The target is a YbhB/YbcL family Raf kinase inhibitor-like protein from Actinomycetota.

Target sequence: MDYITLRSPAFSDHTPIPAEYAHAQGDVSPPLVWSPPPGAVAELALICEDPDAPAGTFVHWLLAGIDPDAGGVEAGGVPEGAAVGRNDFGFRGYGGPHPPVGDDPHRYVFRLYGLSGATGLKDGFTADDFRTAVEGKTVASGALVGTYGR

Starting minibinder sequence: FLEEVYKEMKKYFSNENVLDLLMKIIKKDPKWGKKFLEYTKNLKEDDDSGVKKFIDDLIEEGLLFV

All structures and binding outcomes described here are computed predictions, and none comes from an experiment.

Assessing the binder changes D56Y and V66L together suggests much poorer binding than the starting design, which remains the template. V66, the binder's C-terminal residue, rests against the target's F58, H60 and F89, while its backbone hydrogen-bonds to target H98 and Y108. The longer leucine may fit this aromatic pocket badly. However, the mutant has no reliable pose, and it also puts a bulky ring at position 56 in helix 4, where aspartate grazes target H23.

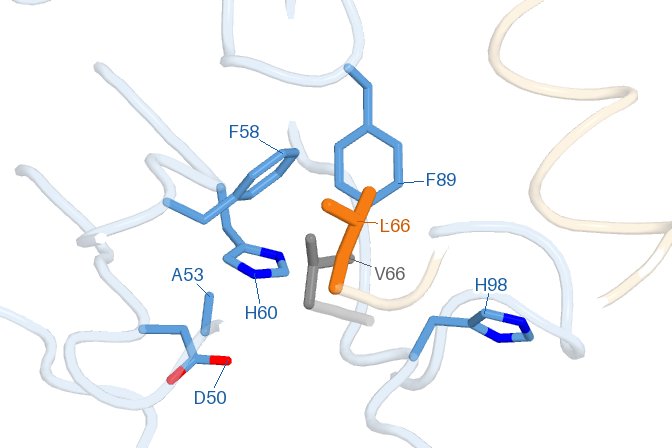
V66L beside target F58, H60 and F89, with the old side chain gray, the new one orange and target residues blue. Throughout, dashed lines are the polar contacts of just the one model drawn; the text counts only contacts that most of the models share.

With K41Y, E45M, L64Y and F65Y, all in loops, the binder is expected to bind far less tightly. In the template, K41 hydrogen-bonds to the backbone of target T57, and E45 forms a salt bridge with target R92 that methionine cannot make. The tyrosines at 64 and 65 add bulk to the binder's tail. The mutant cannot be placed with confidence, so each change's share is unknown.

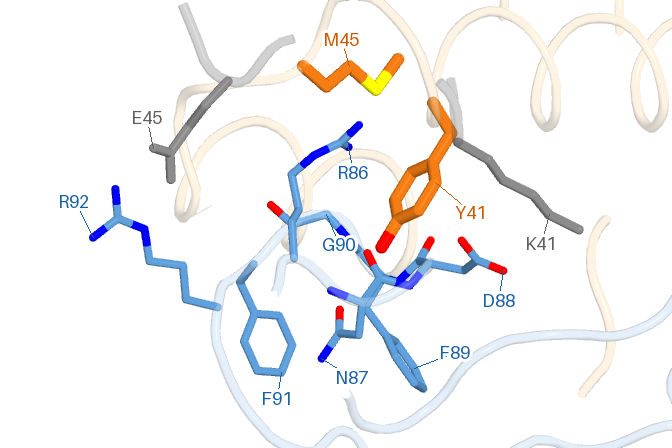
K41Y and E45M laid onto the template's pose, near target R86, D88 and R92.

For K34R, K41R, N42D and V66D, predicted binding deteriorates sharply. Both arginines preserve positive charge, and binder N42 only brushes the target to begin with. V66D is chemically the harshest change, since it brings a charged side chain to a site lined by target rings. The cost of stripping water from that charge is a plausible cause, though no dependable model of the complex supports it.

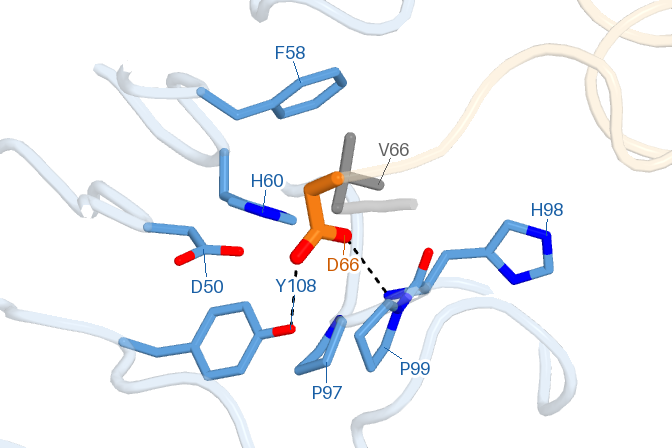
V66D with target D50, F58, H60 and Y108.

According to the prediction, K41R and I55L make the binder much worse at holding the target. The template's K41 lies against target D88, and I55, in helix 4, against target F89. Both changes conserve chemical class while altering shape, which may matter at either site. The new contacts are too uncertain to explain so large a loss.

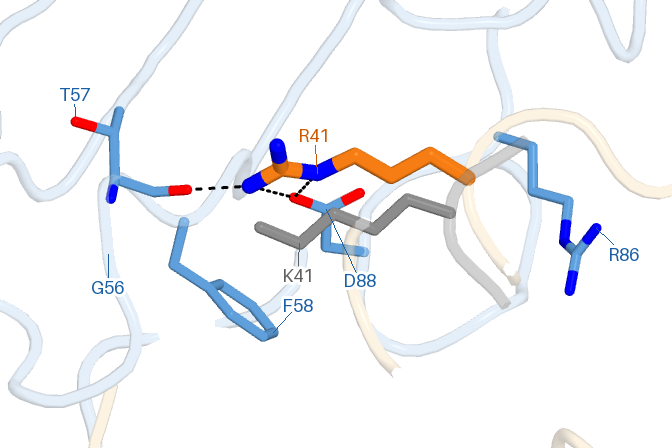
K41R near target T57, R86 and D88.

Evaluating L64K and V66W points to much poorer binding, with no trustworthy pose. Binder L64 only skims target A55, F58 and H98, but lysine adds a charge to this largely nonpolar neighborhood. Tryptophan is also far larger than valine, and the pocket around the binder's terminus may lack room for it.

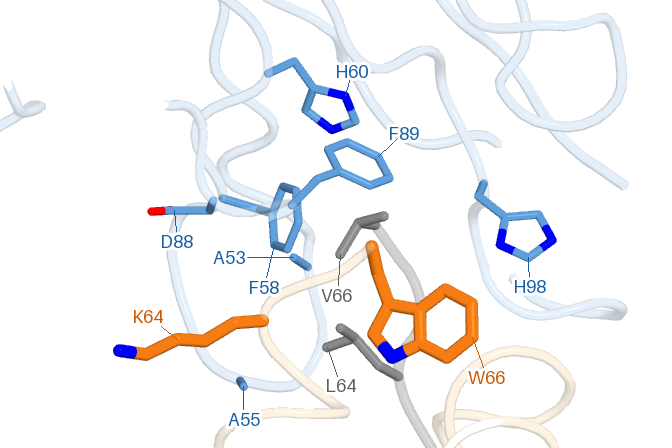
V66W and L64K with target A55, F58, H60 and H98.

Following L64V and F65V, the binder is predicted to bind far less tightly. Its F65 ring originally lies on target P99 and P100, a common pairing of an aromatic face with proline. Valines reach less far and restrict the backbone more, so they might disturb the tail even with V66 intact. Where the altered tail would sit is unresolved.

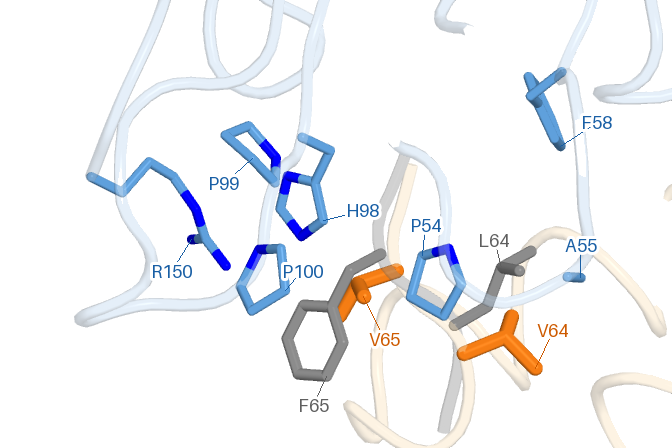
F65V and L64V near target F58, P99 and P100.

With F65L and V66A, computed binding falls below that of the template. Both tail residues stay hydrophobic but shrink, offering less surface to the target's prolines and to its F58, H60 and F89. Although no clear pose emerges, the result suggests that nonpolar character alone is not enough here.

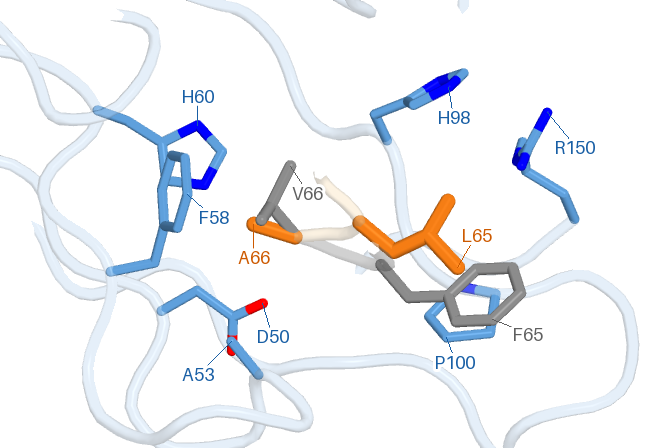
V66A and F65L beside target F58, H60 and P100.

The prediction is that K41W and I55T leave the binder worse at holding the target. Tryptophan removes the flexible amine that reaches the backbone of target T57, and threonine offers target F89 a smaller, more polar partner than isoleucine. Either could be responsible, and the modelled complex is too doubtful to distinguish them.

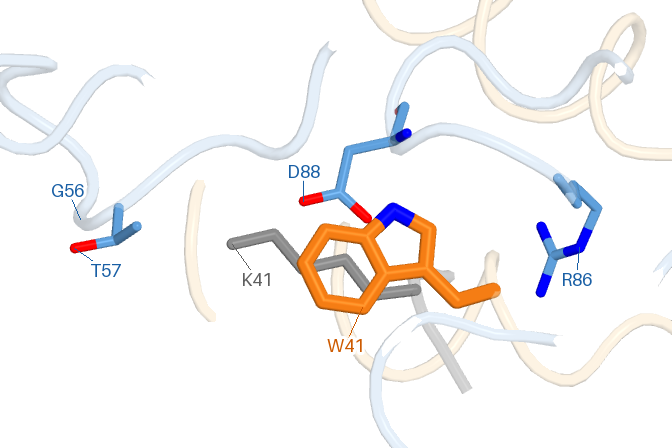
K41W superimposed on the template's pose, with target T57, R86 and D88.

Assessment of E45H and F65M suggests poorer binding. Histidine lacks the negative charge that pairs binder E45 with target R92, while methionine replaces the flat ring on target P99 and P100 with a flexible chain. Two separate patches are altered at once, and their new contacts cannot be assigned reliably.

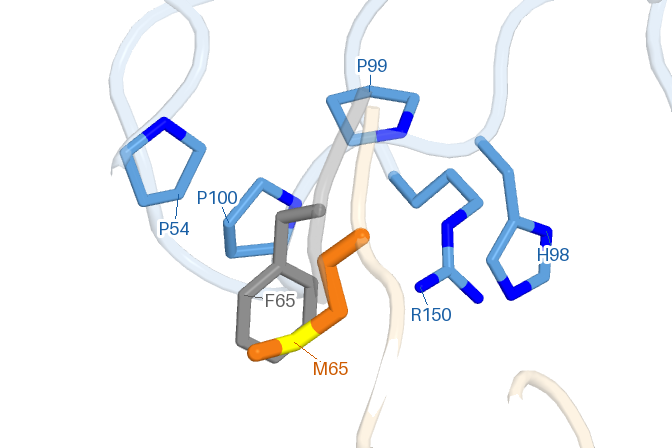
F65M near target P99, P100 and R150.

After K52F and I59P, the binder is expected to bind less tightly. Both positions lie in helix 4, where K52 leans on target F91 and I59 meets target H23, F89 and H98. Proline lacks the amide hydrogen that a helix uses for bonding, so it may distort the segment leading into the tail. Without a credible pose, this remains an inference.

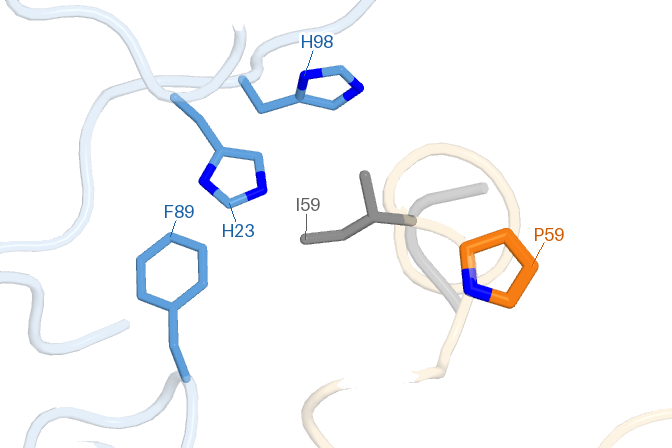
I59P laid onto the template's pose, beside target H23, F89 and H98.

For K52L, I55K, F65V and V66W, predicted binding declines, and the binder's placement is uncertain. Lysine introduces charge where I55 covers target F89, and leucine alters the partner of target F91. In the tail, a small residue and a large one effectively trade places. Several mismatches are therefore possible, and none is isolated.

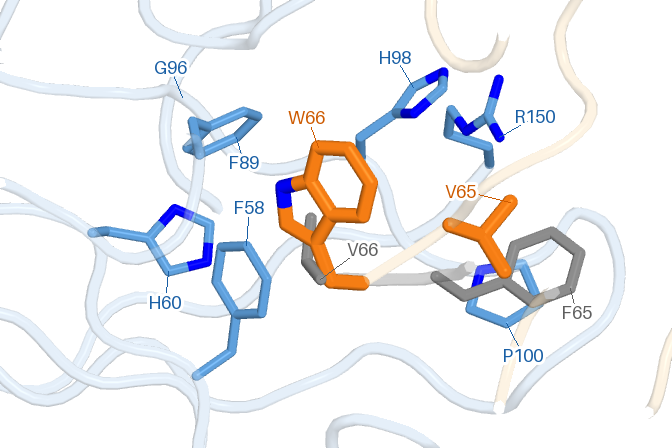
V66W and F65V with target F58, H60, F89 and P100.

According to the prediction, K34R, E45D, D48N and V51I make the binder about as good as the template at holding the target. D45 keeps the salt bridge to target R92, and R34, in helix 3, adds hydrogen bonds to the backbone of target P54 and A55. In helix 4, N48 still touches target R86 but loses the salt bridge, while I51 remains peripheral. Binder N42 and K44 also gain polar contacts with target D128 and D129, respectively. Gains and losses may cancel, and the changes are not carried forward.

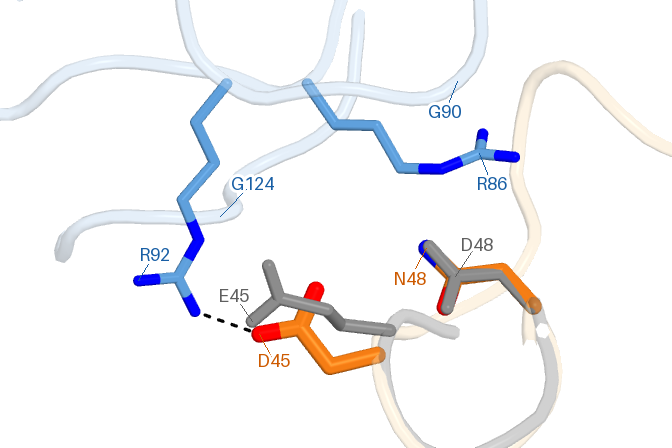
D48N and E45D beside target R86 and R92.

Evaluating K34Y, I55M, F65Q and V66I suggests much poorer binding. All four positions provide packing in the template: K34 on target A55, I55 on target F89, F65 on the prolines and V66 in the aromatic pocket. Reshaping them together may spoil the fit, but the mutant yields no convincing pose to show how.

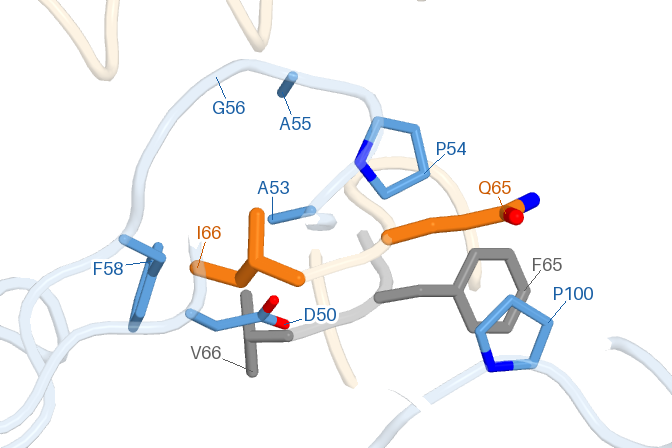
F65Q and V66I overlaid on the template's pose, near target P54, F58 and P100.

Following V51T and V66I, the binder is predicted to bind less tightly, again without a settled pose. Threonine is close to valine in size, and binder V51 makes only glancing contact with target R86, F89 and G90. Suspicion thus falls on position 66, where even one extra carbon may be unwelcome, although the new hydroxyl at 51 cannot be excluded.

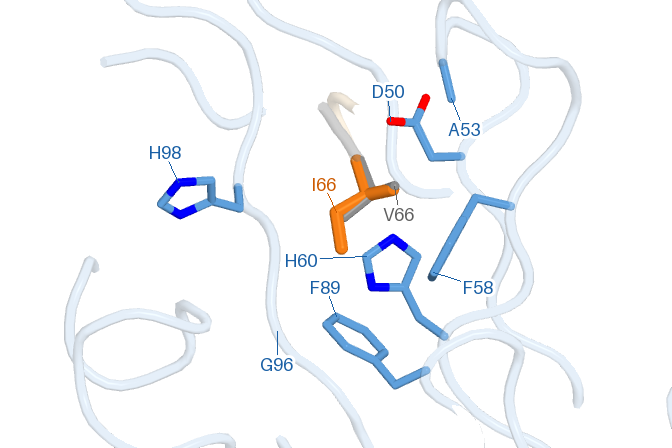
V66I among target F58, H60, F89 and H98.

With D46N and F65Y, predicted binding improves greatly, and this mutant becomes the template. The binder's loop residue D46 has no steady partner, whereas N46 lies against target R92 and hydrogen-bonds to it through both backbone and side chain. Y65 keeps the contacts with target P99 and P100 and adds P54.

The pose also shifts. Binder F13 settles on target F89 and G90, and binder S14 on target T126, while K34 leaves target A55 and K41 loses its hydrogen bond to target T57. The gain may owe much to this reseating, and neither change can claim it alone. F65Y also appears in the earlier mutant with K41Y, E45M and L64Y, so the accompanying changes evidently matter.

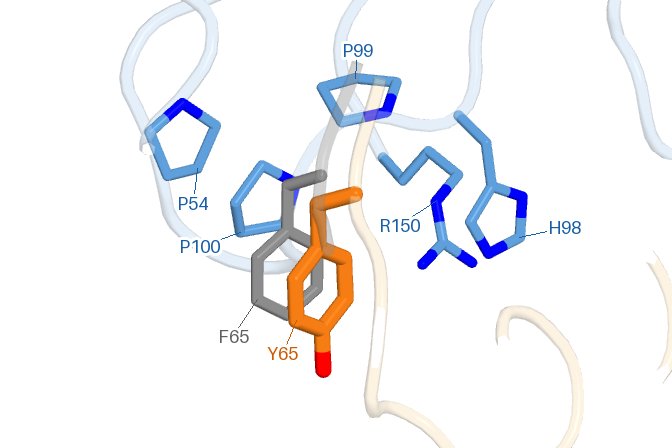
F65Y with target P54, P99 and P100.

According to the prediction, adding Y6K, W32Y, D56E and Y65D to the new template makes the binder better at holding the target, and all four are kept. D65 gives up target P54 and P99, stays against P100 and forms a salt bridge with target R150. E56 retains the hydrogen bond that D56 makes to target H23, but no longer sits close to the like charge of target D27. Better charge matching is a reasonable explanation for the gain.

Positions 6 and 32, in helices 1 and 3, have no steady target contact before or after, though indirect effects are possible. Elsewhere, binder N17 gains a hydrogen bond to the backbone of target A55. V66 loses its packing against target H98, and its backbone gains a hydrogen bond to target H60.

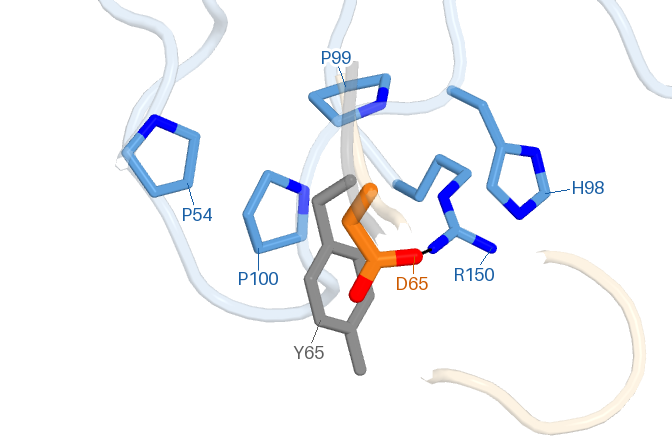
Y65D near target P54, P99, P100 and R150.

This mutant is the best design overall. It differs from the start by Y6K, W32Y, D46N, D56E and F65D, has a confidently modelled interface and is predicted to bind far better.

Final sequence: FLEEVKKEMKKYFSNENVLDLLMKIIKKDPKYGKKFLEYTKNLKENDDSGVKKFIEDLIEEGLLDV

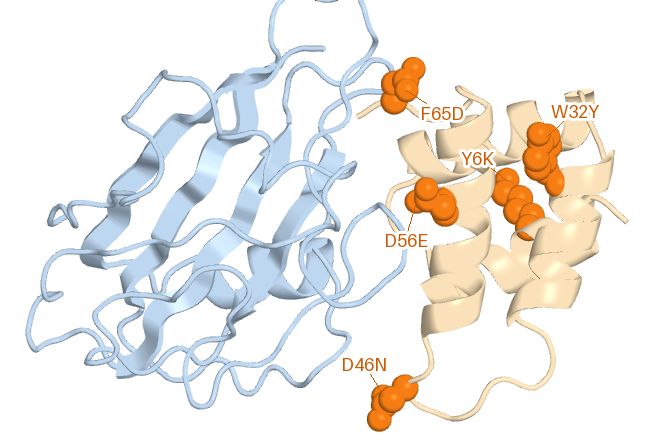
The whole final complex, with the target pale blue, the binder pale orange and side chains that differ from the start as orange spheres.

The predictions favor a binder that ends in valine, with V66 seated among target F58, H60 and F89 and its backbone bonded to target H60, H98 and Y108. They also favor nonpolar cover for the target's loop from F89 to F91, supplied by binder Y12, F13, V51, I55 and the long side chain of K52. Binder I59 extends this packing to target H23 and H98, and binder V18 to target F58.

Around this core, the favored side chains are polar and matched to their partners. Binder D48 pairs with target R86 and R92, and binder N46 offers its backbone to the same R92. Binder E56 hydrogen-bonds to target H23, while binder N15 and N17 engage the target's backbone at T57 and A55. Position 65 can use an aromatic ring against the target's prolines or, in the shifted pose, an aspartate that reaches target R150.

The predictions disfavor larger, smaller or charged replacements for V66, replacements for I55, and proline in helix 4. Changes at K41 also fare badly in the starting design, although its hydrogen bond is dispensable once the pose shifts. Each warning rests on mutants with several changes, and the one seen most often is against altering the terminal valine.